The target is a response regulatory domain-containing protein from Sphingomonadaceae.

Target sequence: MSDALENKHVLIVEDEYFIASDLKKSLAAKGAHIVGPVGDLVGGLRLADSERVDAAILDVNLGGSNSYPLADRLAEREVPHIFVTGYDGWSMPEQYQHTPRISKPFCVTQVIKMIEDLFETGSP

Starting binder: SPPMTEEEVDEFLKKLSKKMWKKIKKEVKKEAKSKKEKRRLYKQGLRYLMDRFAQLKEELLAQ

Structure prediction before any mutation:
């Protein structure tokens, strides 16, 4: 069993309460420390600036804004991240297509594996 | 153990979904601070439940 998430600090930016709660519980069960969850861009940017963040899970659509500015901030700091998209997730701008992504609805175990792979394959 | 029939899977999921929906309703009542937020959280909870059980049904039938 992989321990890739043990003691990793994972930021969750997701505005759907039950999805965020499920992700938090599942990642914490793998030994991760959860930053957030928060449901808006401003909150996500604040946490990325003030907390240790080893990886992030970013919902693209944050109910009136998107998470791309946060993804740019994390990329500047070489913090790996994945996108969670809505039911039409293939519409992402080309500059973000190298970032791993998964569309809703998803199985939480798929997201956990995607995050684990970020740590086992290394960062750019 | 023997694999479940589709009918057995449906009955199991029906019972489980009722139990989980009661838990979701209780959580919404605790968390919502307004009538508008209550409606939003119920909508989110229903979507989450339906997605979760569609996935679970696929997993159980694949056994």
């Amino acid at each position: 069993m992989s321990d890739a998430l043990e003691n990793k600090h994972v930021l969750i930016v997701e505005d759907e309460y039950f999805i965020a709660s499920d992700l938090k519980k599942s990642l914490a069960a793998k030994g991760a420390h959860i930053v957030g969850p928060v449901g808006d861009l401003v909150g996500g940017l604040r946490l990325a600036d003030s907390e240790r963040v080893d990886a992030a899970i970013l919902d693209v659509n944050l109910g009136g804004s998107n998470s791309y500015p946060l993804a740019d901030r994390l990329a500047e700091r070489e913090v790996p991240h994945i996108f969670v998209t809505g039911y039409d997730g293939w519409s992402m701008p080309e500059q973000y297509q190298h970032t791993p992504r998964i569309s809703k609805p998803f199985c939480v175990t798929q997201v956990i594996k995607m995050i684990e792979d970020l740590f086992e394959t290394g960062s750019p | 153990s023997p694999p479940m029939t589709e009918e057995e899977v449906d009955e199991f999921l029906k019972k489980l979904s009722k139990k989980m929906w009661k838990k979701i309703k209780k959580e919404v009542k605790k968390e919502a601070k307004s009538k508008k937020e209550k409606r939003r959280l119920y909508k989110q909870g229903l979507r989450y439940l339906m997605d979760r059980f569609a996935q679970l049904k696929e997993e159980l039938l694949a056994q």

Every structure and binding outcome here is a computed prediction, with no experimental measurement behind it.

Round 1 applies I24Y/R47H/Y48H to the starting minibinder, which serves as the reference. Binder Ile24 rests against target Phe18, Arg47 lies against target Tyr87, and Tyr48 contacts target Phe18 while hydrogen-bonding to Asp22. The variant is predicted to bind far more weakly. It cannot be placed reliably on the target, so its contacts are unknown. Reshaping the side chains around Phe18 may spoil the fit, but no edit can be singled out.

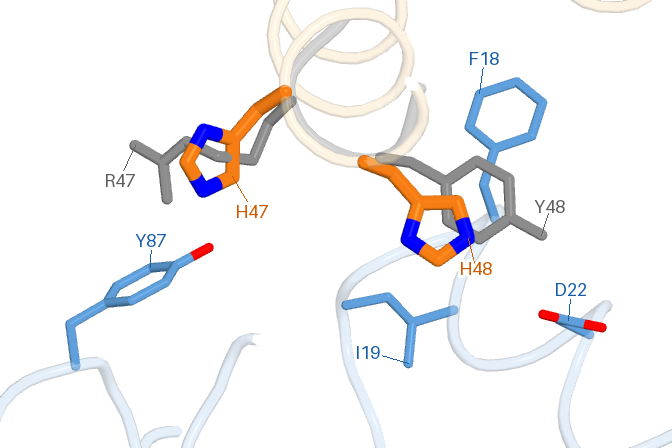
Y48H and R47H overlaid on the reference pose near target Phe18, Ile19, Asp22 and Tyr87, with old side chains gray, new ones orange and target residues blue. These views use one predicted model apiece and draw its polar contacts as dashes; some don't hold up in repeat predictions, and the text doesn't count them.

Round 2 tries E31Q/E37D/Y48F/Q55V. Binder Glu31 touches target Tyr17, Glu37 has no lasting contact, Tyr48 meets target Phe18 and Asp22, and Gln55 touches target Cys107 and hydrogen-bonds to the Phe106 backbone. This design is predicted to bind better and becomes the reference. Gln31 stays on Tyr17, and Asp37 remains unengaged. Phe48 gives up the hydrogen bond but adds target Ile19 to its neighbors, while Val55 settles on target Pro105. Nonpolar side chains plausibly suit this largely hydrophobic surface because they cost less to remove from water.

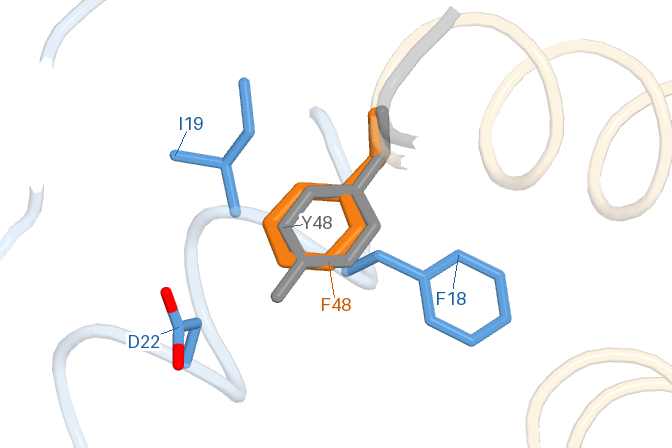
Y48F beside target Phe18, Ile19 and Asp22.

In round 3, Q31M alone replaces the glutamine lying against target Tyr17. The edit is predicted to diminish binding and is dropped. Met31 still reaches Tyr17, but binder Glu27 loses its contact with target Phe18. Methionine may disturb the neighboring packing where a polar amide fits comfortably.

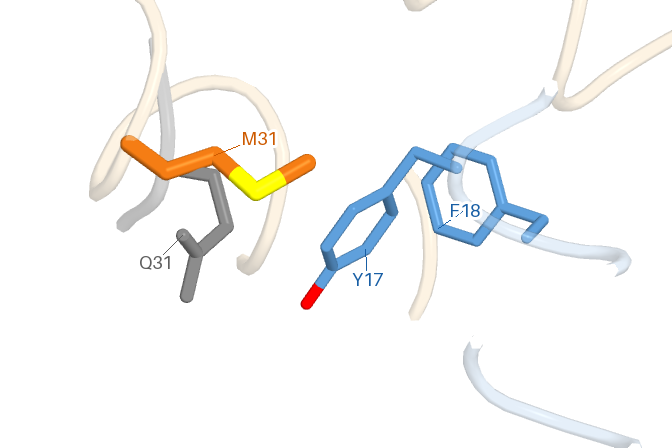
Q31M with target Tyr17 and Phe18.

Round 4 makes D51G, removing a binder side chain that hydrogen-bonds to target Tyr87 and lies against both Tyr87 and Pro105. Predicted binding is about the same, and the reference stands. Gly51 only grazes Pro105, while binder Arg47 gains a salt bridge to target Glu16. Either that pairing offsets the loss, or the aspartate contributes little.

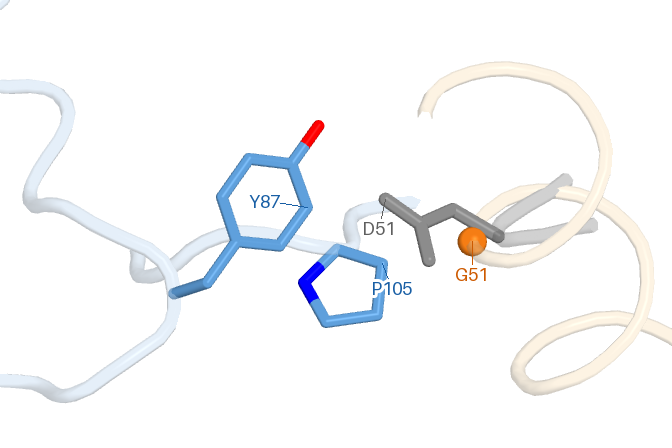
D51G with target Tyr87 and Pro105.

Round 5 introduces L41I/Q44R/F48Y/E59D along the binder's second helix. Leu41 contacts target Tyr17, and Gln44 touches target Glu16 and hydrogen-bonds to the Tyr17 backbone. Phe48 covers target Phe18, Ile19 and Asp22, and Glu59 brushes target Cys107. The result is expected to be a much weaker binder and is set aside. No dependable pose emerges. One possible cause is that a long, charged arginine cannot reproduce the glutamine's close fit to the target backbone.

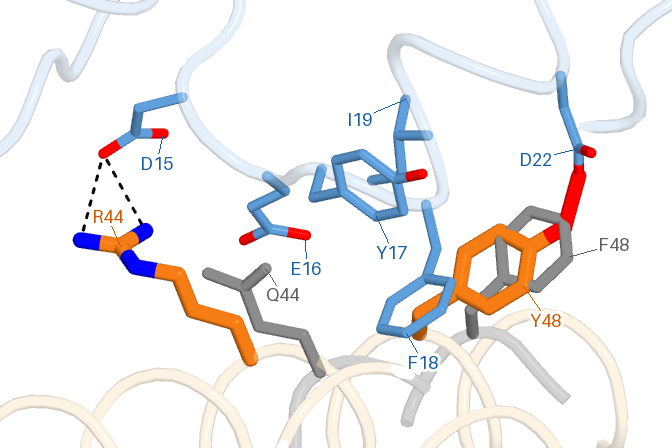
F48Y and Q44R with target Asp15, Glu16, Tyr17, Phe18, Ile19 and Asp22.

Round 6 combines L41V/D51L/R52Y/E59F. Binder Leu41 sits on target Tyr17 and Asp51 on target Tyr87 and Pro105, while Arg52 and Glu59 lightly touch target Asp22 and Cys107, respectively. The combination is predicted to bind far worse, so the reference holds. Its placement is too uncertain for contacts to explain the loss, though a shorter side chain at 41 or crowding by the new rings could contribute.

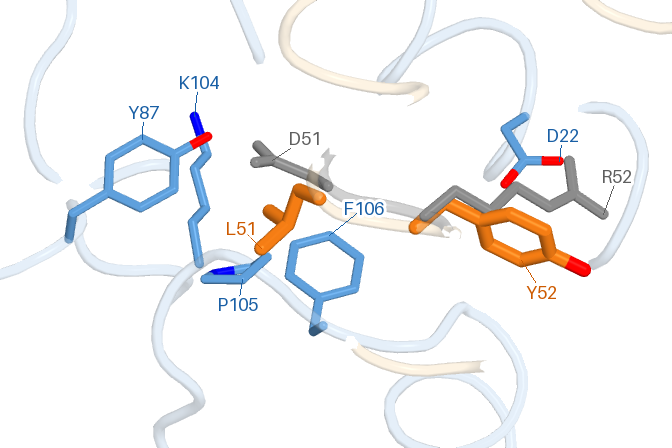
D51L and R52Y overlaid on the reference pose near target Asp22, Tyr87, Lys104, Pro105 and Phe106.

The edits in round 7 are I24L/E27R/G45A/R52E. Binder Ile24 and Glu27 both contact target Phe18, and Glu27 also hydrogen-bonds to target Tyr17. Gly45 just reaches Phe18, as Arg52 does target Asp22. The set is predicted to diminish binding sharply and is discarded. Without a reliable pose, the reasons are conjecture: an added methyl at 45 could crowd Phe18, Arg27 could lose the hydrogen bond, and Glu52 could repel Asp22.

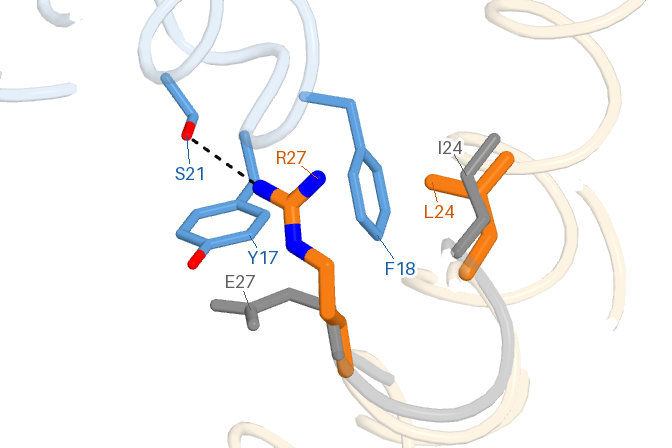
E27R and I24L with target Tyr17, Phe18 and Ser21.

Round 8 tests Q31E/D51I/V55N, where binder Gln31 touches target Tyr17, Asp51 engages target Tyr87 and Pro105, and Val55 also meets Pro105. The variant is predicted to bind much more weakly and is not kept. Glu31 and Ile51 retain their neighbors, although the Tyr87 hydrogen bond goes, and Asn55 merely skims target Phe106 and Cys107. The salt bridge from binder Arg47 to target Glu16 reappears without rescuing the design. Since removing Asp51 is tolerated in round 4, likelier causes are lost nonpolar contact at 55, the charge at 31 or isoleucine's branched shape.

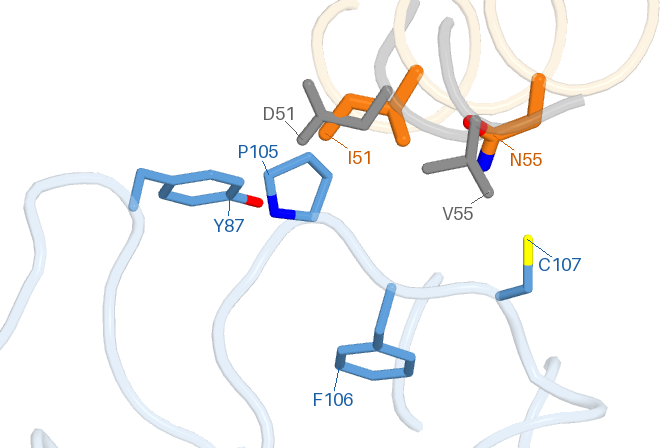
D51I and V55N with target Tyr87, Pro105, Phe106 and Cys107.

Round 9 makes the single edit F53M, at a second-helix position with no persistent target contact. The design is predicted to bind more tightly and takes over as the reference. Met53 does not engage the target either, so contacts leave the gain unexplained. An indirect effect on how the binder's helices sit together is possible.

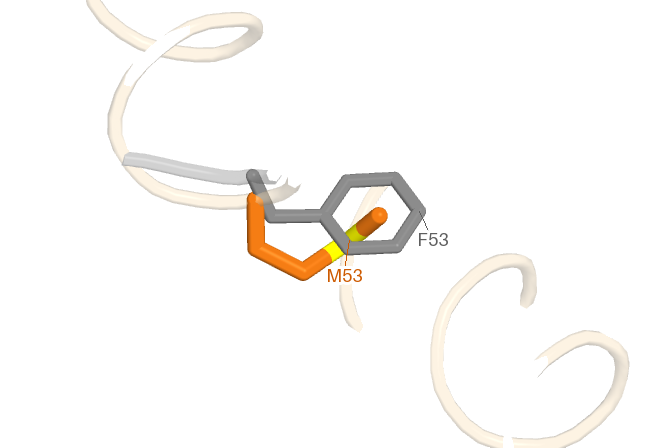
F53M, with no target residue near enough to be drawn.

Round 10 brings G45D/R47A/R52G. In the reference, binder Gly45 grazes target Phe18, Arg47 lies along target Tyr87, and Arg52 now forms a salt bridge with target Asp22. The variant is expected to be a far weaker binder and is dropped. Its pose is unresolved. An aspartate beside Phe18 would plausibly be costly to bury, and trading the arginines away while adding an acid may suit this acidic region poorly.

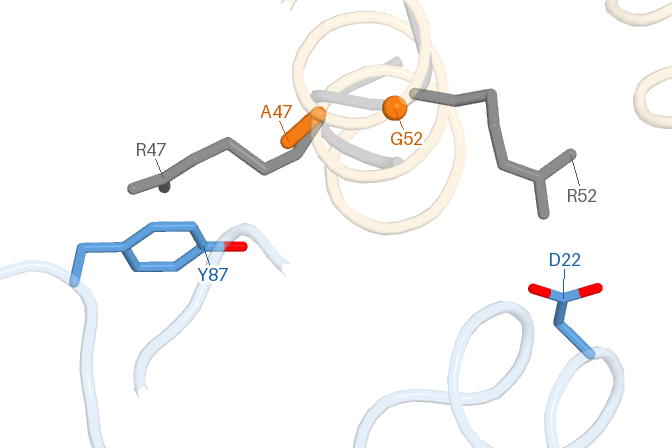
R47A and R52G overlaid on the reference pose near target Asp22 and Tyr87.

Round 11 applies S17A/D51G/R52Q. Binder Ser17 has no regular target partner, Asp51 contacts target Pro105 and hydrogen-bonds to Tyr87, and Arg52 pairs with target Asp22. Together the edits are predicted to boost binding, and all enter the reference. Ala17 stays off the target, Gly51 only brushes Pro105, and Gln52 exchanges the salt bridge for a hydrogen bond to the target's Phe106 backbone. Because D51G alone is about neutral in round 4, the new bond or alanine's preference for helices may supply the gain, though neither is tested separately.

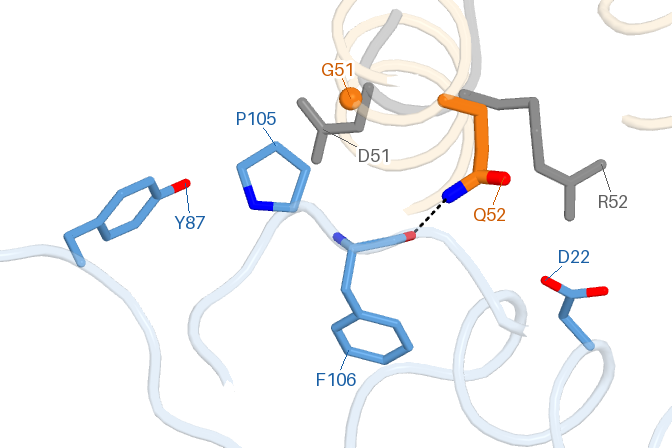
D51G and R52Q with target Asp22, Tyr87, Pro105 and Phe106.

Round 12 tries E27I/Q31V/R40N/V55W. Binder Glu27 and Gln31 both hold target Tyr17, Arg40 skims target Asp15, and Val55 now spans target Pro105, Phe106 and Cys107. This variant is predicted to bind far worse, leaving the reference in place. The binder adopts a different pose in which none of the new residues keeps a stable contact. Tryptophan may be too large for the valine's site, and the branched nonpolar residues may be poor partners for Tyr17.

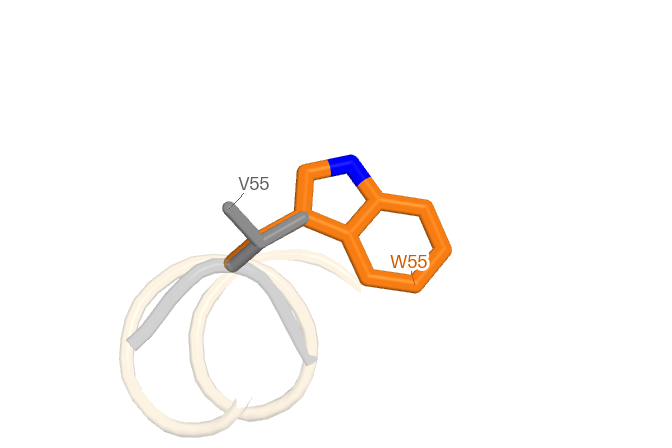
V55W with the old binder overlaid on the new pose and no target residue near enough to be drawn.

Round 13 makes Q31E/Q52K/V55A/E58K. Binder Gln31 touches target Tyr17, Gln52 bonds to the target's Phe106 backbone, Val55 covers target Pro105 through Cys107, and Glu58 has no steady partner. The design is predicted to bind more weakly and is set aside. Glu31 and Ala55 keep the same neighbors, Lys58 stays unengaged, and Lys52 forms a salt bridge with target Asp22. As in round 11, the backbone hydrogen bond may be worth more than the ion pair, but the smaller Ala55 or charged Glu31 could also be responsible.

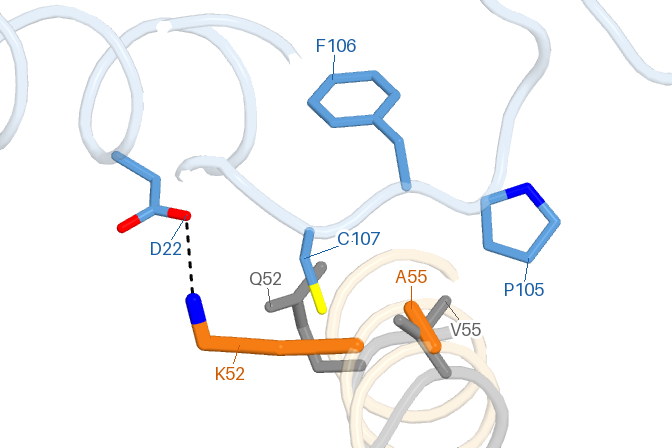
V55A and Q52K with target Asp22, Pro105, Phe106 and Cys107.

In round 14 the edits are R40I/L41M/R47Q/E59N. Binder Leu41 and Arg47 rest on target Tyr17 and Tyr87, respectively, while Arg40 and Glu59 make glancing contact with target Asp15 and Cys107. A much weaker binder is expected, and the reference is retained. The pose shifts, with Met41 reaching target Phe18 as well as Tyr17 and the other edited positions disengaging. Binder Gln44 and Gln52 lose their hydrogen bonds to the target backbone at Asp15 and Phe106, which suggests that the extra nonpolar contact cannot make up for displaced polar anchors.

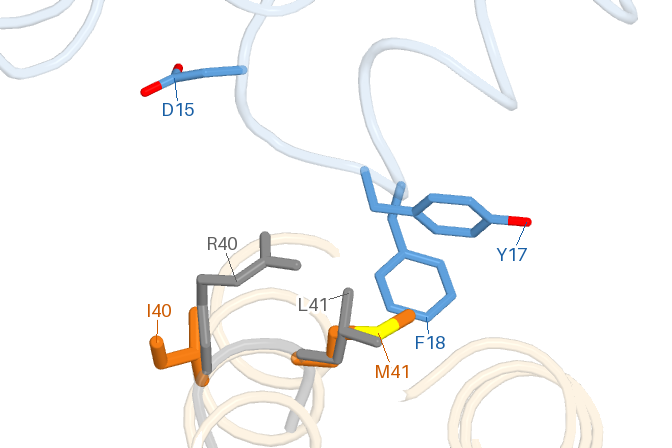
L41M and R40I with target Asp15, Tyr17 and Phe18.

Round 15 combines F48Y/V55I/E58A/E59Q. Binder Phe48 lies on target Phe18, Ile19 and Asp22, and Val55 on target Pro105 through Cys107. Glu59 grazes Cys107, and Glu58 has no lasting contact. Predicted binding is essentially unchanged, so the reference stays. These contacts persist, and Tyr48 adds a hydrogen bond to Asp22. Both sites seem to accept close relatives, with no evident benefit from the hydroxyl, so F48Y alone is unlikely to explain round 5.

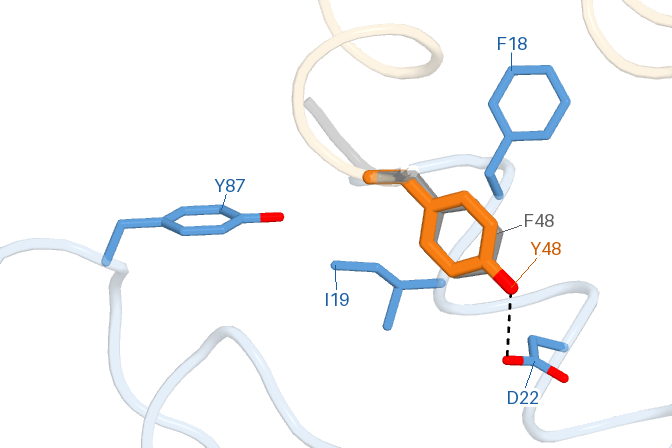
F48Y with target Phe18, Ile19, Asp22 and Tyr87.

Round 16 tests Q52L/V55F/E59N. Binder Gln52 hydrogen-bonds to the target's Phe106 backbone, Val55 sits against the same loop, and Glu59 just reaches target Cys107. The edits are predicted to diminish binding greatly and are not kept. No trustworthy pose is available, but leucine's side chain cannot form that hydrogen bond, and phenylalanine, like tryptophan earlier, may overfill position 55.

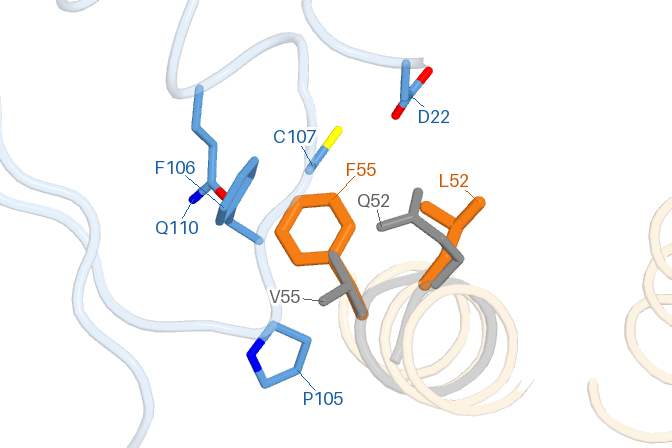
V55F and Q52L overlaid on the reference pose near target Asp22, Pro105, Phe106, Cys107 and Gln110.

The best design is the one from round 11. It carries S17A/E31Q/E37D/Y48F/D51G/R52Q/F53M/Q55V, has a confidently modelled interface, and is predicted to bind far better than the start.

Final binder: SPPMTEEEVDEFLKKLAKKMWKKIKKEVKKQAKSKKDKRRLYKQGLRFLMGQMAVLKEELLAQ

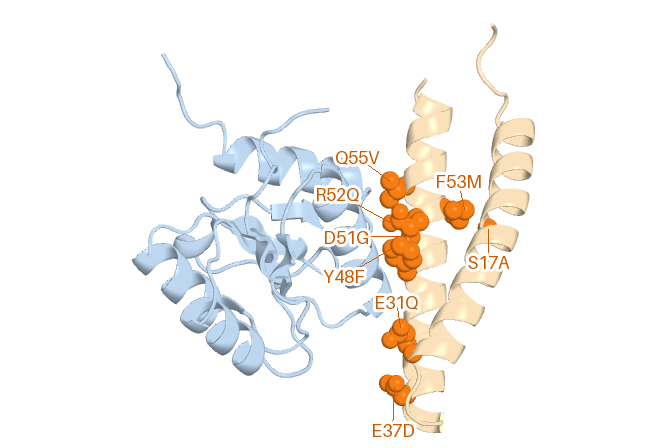
The final complex, with the target pale blue, the binder pale orange and side chains that differ from the start as orange spheres.

The predictions favor a binder that surrounds target Tyr17 and Phe18 while also holding the loop from Pro105 to Cys107. Around those two rings, they favor aliphatic side chains at binder positions 24, 28 and 41, a hydrogen-bonding glutamate at 27, and glutamine over methionine at 31. Phenylalanine or tyrosine at 48 covers target Phe18, Ile19 and Asp22. Glutamines at 44 and 52 anchor the binder to the target backbone, Arg47 lies against target Tyr87, and valine or isoleucine at 55 fits the loop. Position 51 can do without a side chain, and methionine is favored at 53 despite having no steady target contact.

The designs predicted to bind worse suggest avoiding large aromatic residues or asparagine at 55, a negative charge at 31, a side chain at Gly45, and replacement of the hydrogen-bonding residues at 27, 44 and 52. These cautions come from edits made in groups, so each remains an inference.